# Editing a minibinder against a Paenibacillus N-acetyltransferase domain-containing protein

Target sequence: MQTALQYTIRLMTTEEEASSIRDFFLSRDSFDDQHYTPGEIEHFQYNPFVSLREPNYNFWYAVNEQNELIGACSVFENEQKTSGYNLDYIAVHKDYRKHGIASRLFDEMLDFVRLNGGRYVLAYTCDLPEYHSVQKLFIKRGFVGVGHVPDYYYIGEGRLTFLKRM

Starting binder: MTVYLTVPKLRYLAGSGNEEEIRRVGRQQLGDAAKSEDDIDLFYLVQLALPTDDELEELSAAEVPEELLAATRRLFTSEVRERARRR

In silico complex, binder last:
């Protein structure tokens, strides 16, 4: 007898949830990176908490039946506050991939942007082969590649920019 | 524990159609003040309507439980509601 993975997606609203997301992001099970940039480490440590008081900065997370965090996603309004949005981060626990969790997290983020009058979402990812699945997720969700900055993160690790108009 | 609910979060919750999540977050915020699922739905409707102080008094007279009105006043002061309404 086989059973499908049972999980739910929740809006983050508390500091306790923010701590769980921080710990997940900093864990070895969240992202495919061999190492994080100093900026990413700061973002993982602080962004979940900062977002709680920022009206247009939100996190969602996925939990399994054992209440273990197995994915998270975040989005924030552009710094000019003109209803353009940036995907902050999206990650699914390595052992829980290929169950549609990333797509569901992405849909909740897009619903938030739509329900709050957002005009577009920008998303960024690395240009290395190990990020092809995230690139495919963006393309599948109607994002279009609009830019590439070589060596953005480190020499040999460029940044791709994707845009989805709402 | 503190539950952080901003107006954009309320719009998302109310507009999402995700009743399970709406009720989970509403329960966190209301605690023992919510006696039924209808109380949680009413809480969101009142919050999103951004009622004036006079409208809150009318809701109190019209069957909204006083504990829900108190929670609403605590989350959104009359100053915050006035500012949001003038936008």
């Amino acid at each position: 007898m086989q059973t499908a993975l049972q999980y739910t997606i929740r809006l983050m609203t508390t500091e306790e949830e923010a701590s769980s997301i921080r710990d997940f992001f900093l864990s070895r099970d969240s992202f495919d990176d061999q190492h994080y940039t100093p900026g990413e480490i700061e973002h993982f440590q602080y962004n979940p908490f900062v977002s709680l008081r920022e009206p247009n900065y939100n996190f969602w997370y996925a939990v399994n039946e054992q209440n273990e965090l197995i994915g998270a996603c975040s989005v924030f309004e552009n710094e000019q506050k003109t209803s353009g949005y940036n995907l902050d981060y999206i990650a699914v626990h390595k052992d829980y991939r290929k169950h549609g969790i990333a797509s569901r997290l992405f849909d909740e983020m897009l619903d938030f942007v739509r329900l709050n009058g957002g005009r577009y979402v920008l998303a960024y990812t690395c240009d290395l082969p190990e990020y092809h699945s995230v690139q495919k997720l963006f393309i599948k969700r109607g994002f279009v590649g609009v830019g590439h900055v070589p060596d953005y993160y480190y020499i040999g690790e460029g940044r791709l920019t994707f845009l989805k108009r709402m | 524990m503190t539950v952080y609910l901003t107006v954009p979060k309320l719009r998302y919750l109310a507009g999402s159609g995700n009743e399970e999540e709406i009720r989970r977050v509403g329960r966190q915020q209301l605690g023992d003040a919510a006696k039924s699922e209808d109380d949680i739905d009413l809480f969101y409707l009142v919050q999103l309507a951004l009622p004036t102080d006079d409208e809150l008094e009318e809701l109190s007279a019209a069957e909204v439980p006083e504990e829900l009105l108190a929670a609403t006043r605590r989350l959104f002061t009359s100053e915050v509601r006035e500012r949001a309404r003038r936008r």

All structures and changes in binding described here are predictions from a computational model, not measurements.

## The first helix and the target loop beside it

The first design is K9R+E63D. The binder's K9, in helix 1, rests against target L11 and N58 and hydrogen-bonds to N58, while E63 lies in a loop with no lasting target contact. The result is a predicted gain, and this design becomes the parent for further edits. R9 keeps the lysine's contacts, meets target L52 and adds hydrogen bonds to the backbone of S51, L52, E54 and Y57. D63 stays unengaged, so the likelier cause is arginine's guanidinium group, which can donate to several carbonyls at once.

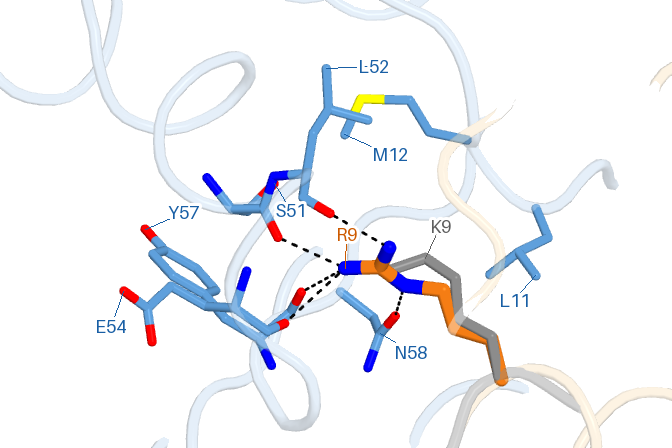
K9R with target L11, S51, L52, E54, Y57 and N58, showing the old side chain in gray, the new one in orange and the target in blue. Here and below, any dashes link polar atoms that lie close in one sampled model; the description keeps to bonds found in a majority of the models.

Q29N shortens a helix 2 side chain that has no stable partner on the target. This design is inferior by the score and is set aside. N29 finds no partner either, so the contacts leave the loss unexplained.

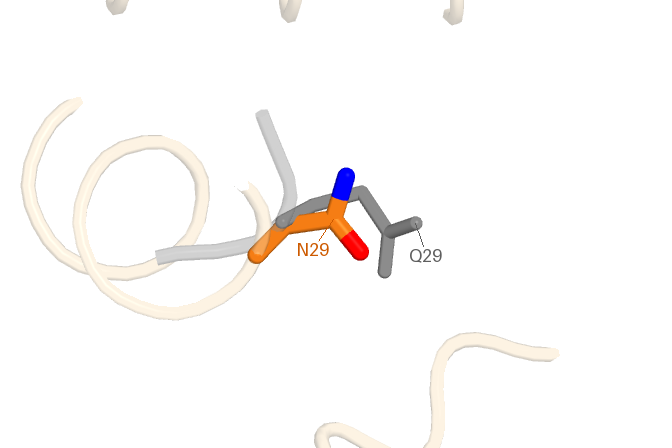
Q29N, with no target residue near enough to be drawn.

## The N-terminal loop and its neighbors

Y4F+S16K alters a loop and helix 1. The binder's Y4 lies against target T13, L52 and R53, pairs backbones with T13 and hydrogen-bonds to E15 and R53; S16 only grazes target L115. A predicted loss follows. F4 preserves the packing and backbone pairing but loses the bonds to E15 and R53, while K16 forms salt bridges with target E108 and D111. The missing hydroxyl may cost more than the bridges repay, though neither edit is tested alone.

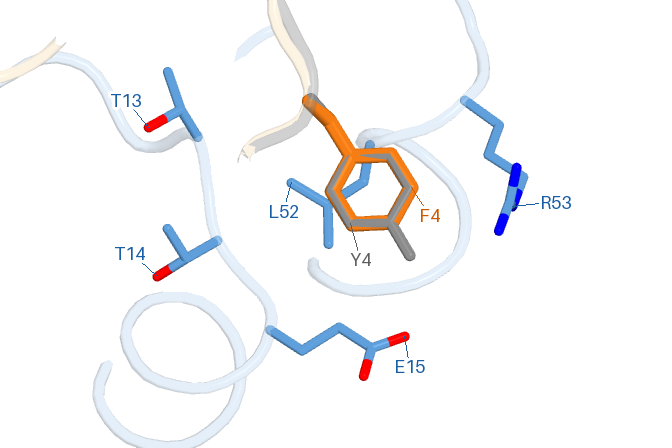
Y4F beside target T13, E15, L52 and R53.

Y4K+E21G replaces the same tyrosine along with E21 of helix 2, which leans on target R10 and hydrogen-bonds to the backbone of L11. The predicted loss is large. Neither new residue holds a contact, the binder shifts, and its R9 loses the bond to target L52. Removing an aromatic ring and a hydrogen-bonding carboxylate together probably loosens separate anchors.

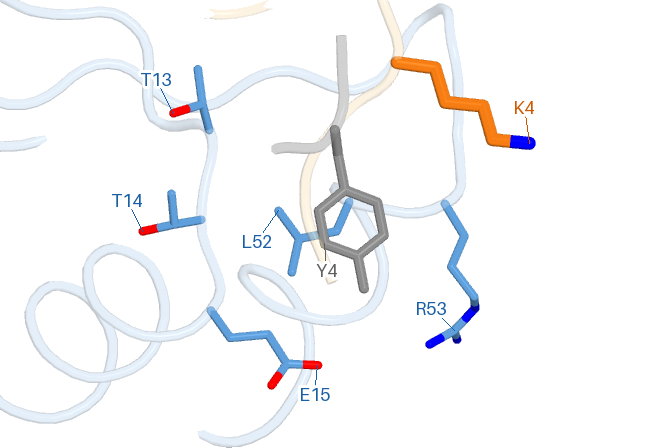
Y4K with target T13, E15, L52 and R53.

## Along the helices

E20A removes a charge from a helix 2 position that makes no sustained contact with the target. The design is superior by the score and takes over as parent. A20 is no more engaged than the glutamate was. Alanine's preference for helices could contribute, but the contacts offer no explanation.

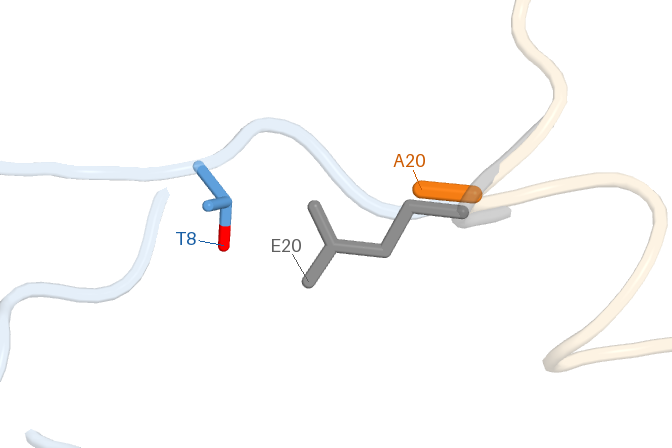
E20A near target T8.

R9K restores lysine where the binder's arginine bonds to N58 and the backbone of target S51, L52, E54 and Y57. It brings a predicted loss. K9 retains the bond to N58 but none to the backbone, and a new bond from binder Q28 to target T13 does not compensate. Since both side chains are positive, this single edit suggests that arginine's reach and bonding geometry matter beyond its charge.

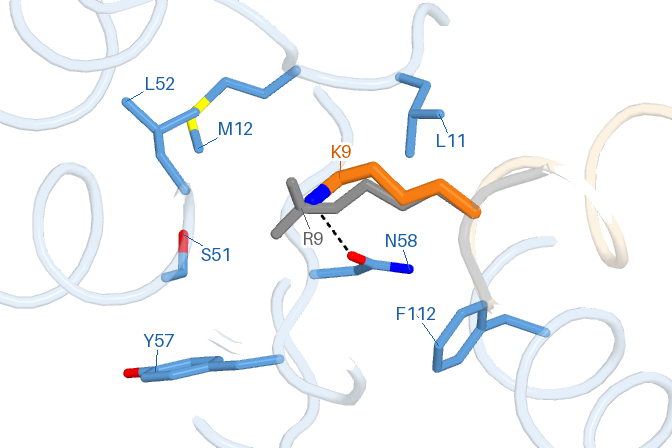
R9K among target L11, S51, L52, Y57 and N58.

R9K+G15A pairs that replacement with an edit to G15, a helix 1 residue that just brushes target L115. By the score, the pair is far inferior. A15 packs against L115, and this time K9 reaches the backbone of S51, E54 and Y57, though not L52. Binder P8 and R11 lose contacts with target N116, and Y12 with L11. Helix 1 may sit less well in this combination, even with some backbone bonds recovered.

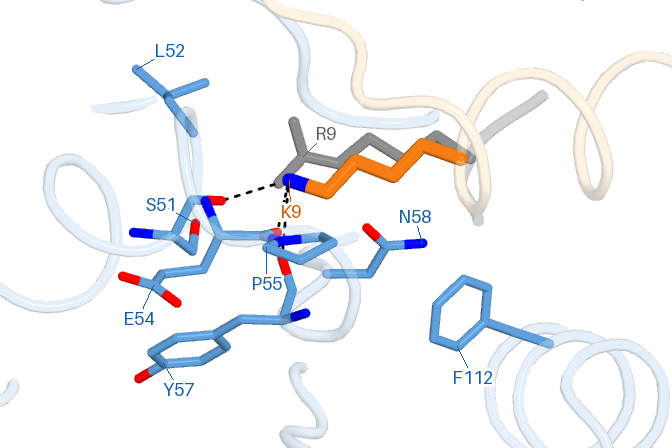
R9K beside target S51, L52, E54, Y57 and N58.

R11Y changes a helix 1 arginine that rests on target N116. The outcome is a predicted loss, so the parent stands. Y11 rests on the same asparagine, and the contacts do not show why the ring is less suitable.

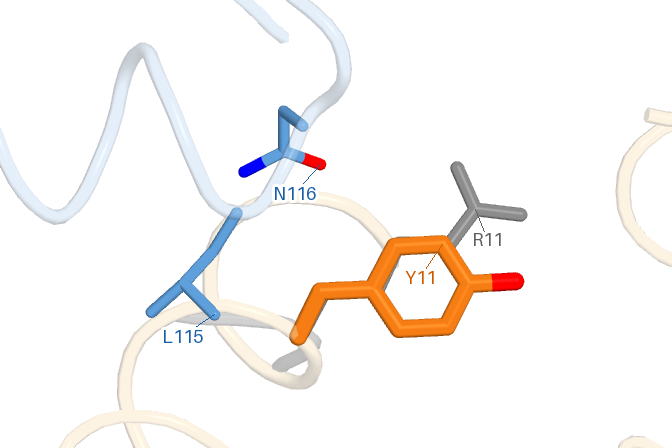
R11Y next to target L115 and N116.

G15A+V64T again edits the glycine skimming target L115, now alongside a loop valine with no regular target contact. The predicted gain is large, and this is the new parent. A15 packs against L115, while T64 remains unengaged. Binder P8 gains packing and R11 a hydrogen bond with target N116, and Q28 bonds to T13, although the N-terminal loop gives up some contacts, including Y4's backbone pairing. A methyl group plausibly fills the space beside the leucine and steadies the helix. Still, G15A is never tested alone, and its poor showing with R9K suggests that any benefit depends on context.

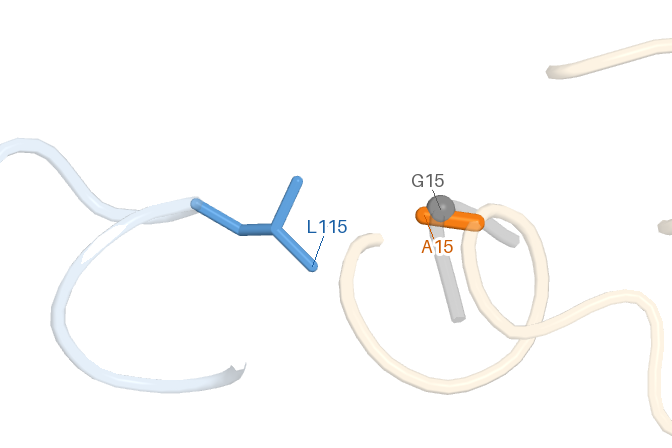
G15A facing target L115.

R9Y puts an aromatic ring in place of the arginine bonded to the target's backbone between S51 and Y57. This design is far inferior by the score. The model cannot place it reliably, so no new contacts can be read. Tyrosine presumably cannot reproduce the guanidinium's spread of hydrogen bonds.

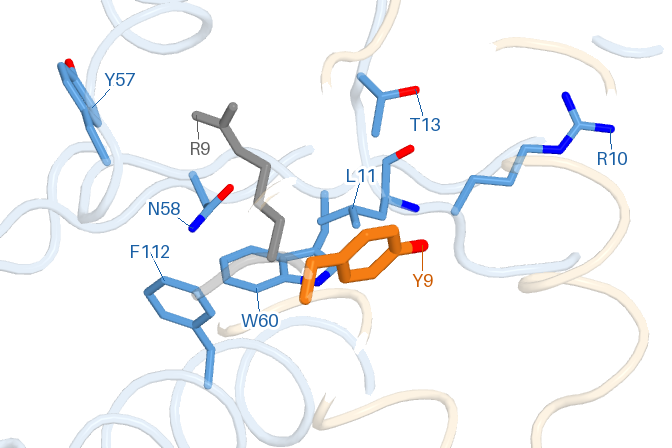
R9Y laid onto the parent's pose, with target L11, Y57, N58, W60 and F112.

## Contacts with the target's first strand and nearby residues

E21K+Q28H makes both its edits in helix 2. The binder's E21 meets target R10 and the L11 backbone, while Q28 hydrogen-bonds to T13 and E17 and lies against T14. A large predicted loss results, with no trustworthy placement of the binder. Reversing the charge beside R10 is a plausible cause, but losing the glutamine's bonds could also matter.

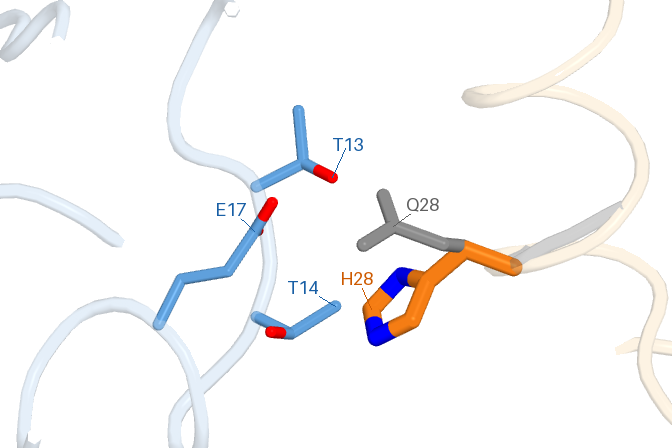
Q28H superimposed on the parent's pose, near target T13, T14 and E17.

In T2V+P8A, the loop threonine only grazes target R53, whereas the helix 1 proline fits against P55, F112 and N116. The score is essentially unchanged, and the parent is kept. V2 still grazes R53, and A8 retains only F112. Binder V25 now packs against target T13, while R9 loses its bond to E54. The proline's wider contacts appear dispensable, at least in this combination.

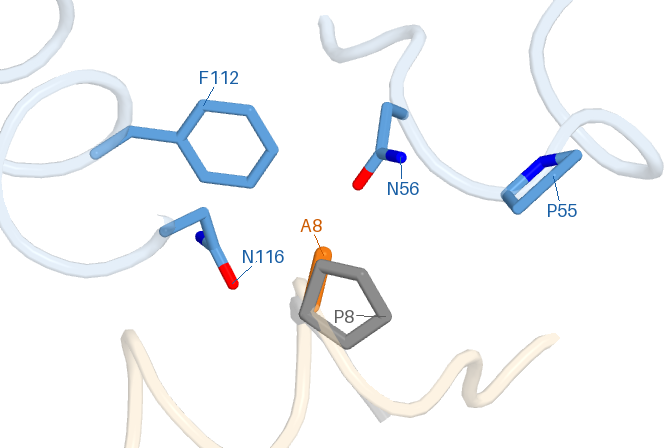
P8A with target P55, N56, F112 and N116.

R11D+V25Q replaces the binder arginine that hydrogen-bonds to target N116 and a helix 2 valine lightly touching T13. The design is far inferior by the score, and its position on the target is uncertain. Aspartate is shorter than arginine and cannot donate the same bond, but the larger, polar Q25 may share responsibility.

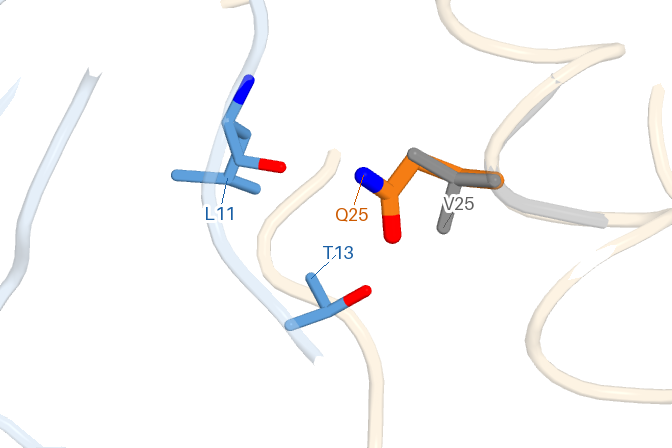
V25Q overlaid on the parent's pose, beside target L11 and T13.

L5I+E21F edits a loop leucine in faint contact with target T13 and the glutamate at target R10 and L11. Here the model gives a large predicted loss. I5 has no lasting contact. F21 spreads over target I9, R10 and L11 but cannot hydrogen-bond to the backbone, and binder R24 loses its own bond to L11. Extra packing seems a poor substitute for polar contacts with this strand.

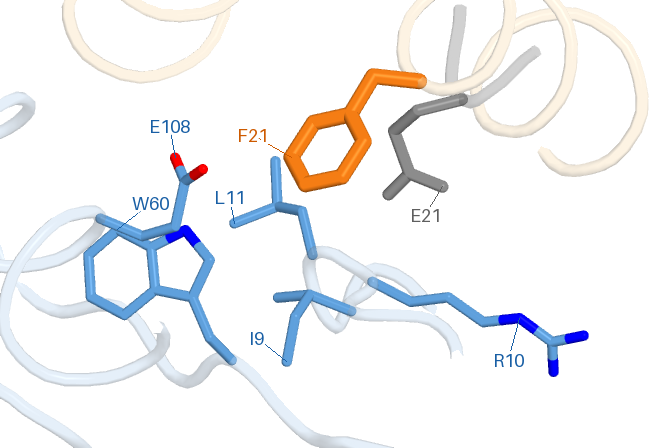
F21 of the E21F edit among target I9, R10, L11, W60 and E108.

P8V+E21Q changes the proline lying against target P55, F112 and N116 and neutralizes the glutamate beside R10. The pair proves far inferior by the score. V8 makes no stable contact, and Q21 bonds to the backbone of target I9 instead of L11. The binder moves, and its Y4 lets go of target E15 and L52. Glutamate's charge may help hold the alignment, although a branched valine could also disturb helix 1.

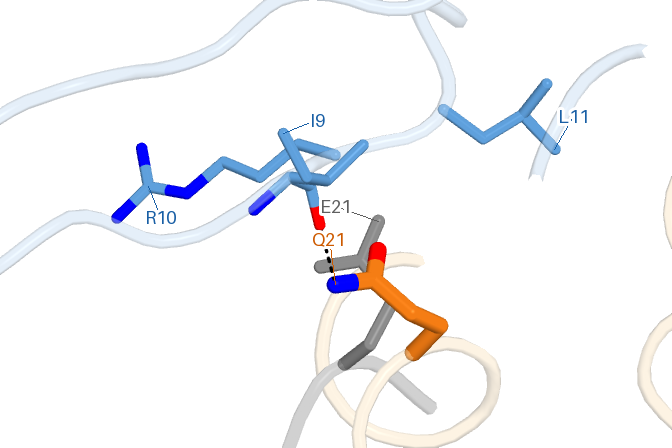
E21Q alongside target I9, R10 and L11.

L5A+E21K trims the leucine that brushes target T13 and reverses the charge facing R10. The predicted loss is large. A5 is unengaged, and K21 forms a salt bridge with target E108 in place of the contacts with R10 and L11. Binder R24 again loses its bond to L11, and P8 its packing on N116. The new bridge apparently cannot replace the hold on the strand, though L5A may contribute to the loss.

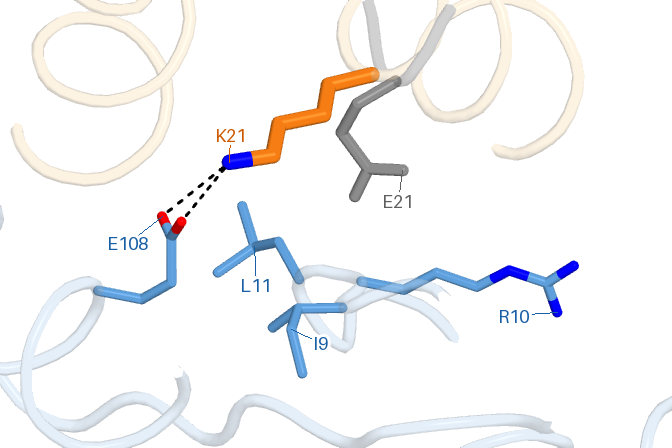
E21K with target I9, R10, L11 and E108.

## The arginines of helix 1

R9H+R11Q replaces the binder residues that bond to the target's S51–Y57 backbone and to N116, respectively. This design ends up far inferior by the score. H9 touches target L11 and bonds to N58 but makes no backbone bonds. Q11 only skims L115 and N116, and binder P8 loses its packing on N116. Both side chains are probably too short to do the arginines' work.

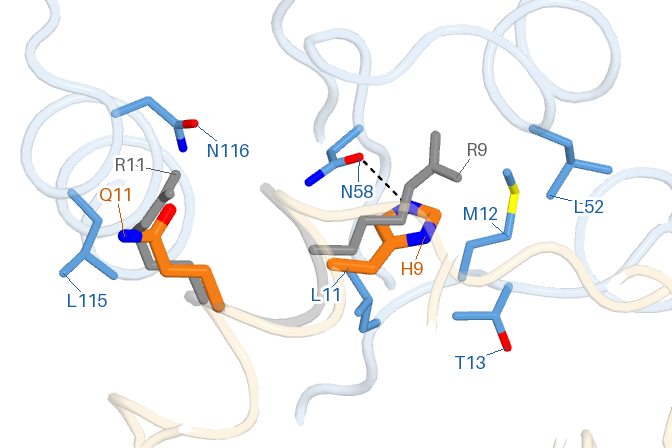
R9H+R11Q with target L11, L52, N58, L115 and N116.

## What the target favors

The best design carries K9R+G15A+E20A+E63D+V64T. It is far superior to the starting binder by the score, and its interface is modelled with confidence.

Final binder: MTVYLTVPRLRYLAASGNEAEIRRVGRQQLGDAAKSEDDIDLFYLVQLALPTDDELEELSAADTPEELLAATRRLFTSEVRERARRR

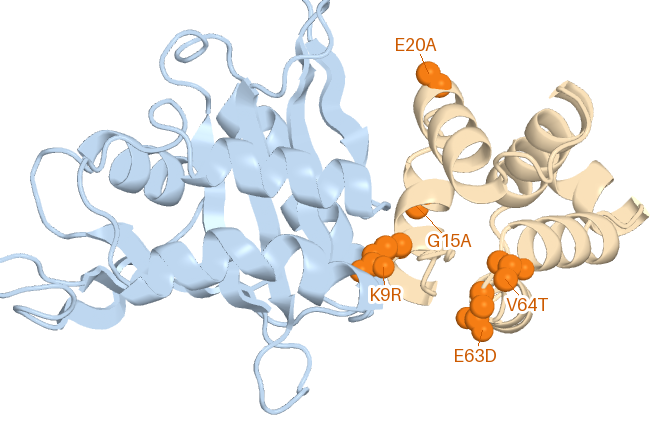
The whole final complex, with the target in pale blue, the binder in pale orange and the side chains that differ from the start as orange spheres.

The predictions most clearly favor arginine at binder position 9, donating hydrogen bonds to the target's backbone at S51, L52, E54 and Y57. Along the same helix they favor arginine at 11, facing N116, and, less certainly, alanine at 15 against L115. Binder Y12 packs against target L11, W60 and F112 and bonds to W60 and E108, but its importance is untested. Position 8 seems to tolerate alanine.

Elsewhere, the model favors tyrosine at binder position 4, offering a ring for packing and a hydroxyl for target E15 and R53, and glutamate at 21, facing R10 and the L11 backbone. Every replacement of either accompanies a predicted loss, though always with a second edit. Binder R24 bonds to target L11 and E17, and both Q28 and Q29 reach T13 in the final model.

The predictions argue against lysine, histidine or tyrosine at binder position 9, against tyrosine or shorter polar residues at 11, and against shortening Q29. They also discourage trading the hydrogen bonds at positions 4 and 21 for extra packing or a salt bridge elsewhere.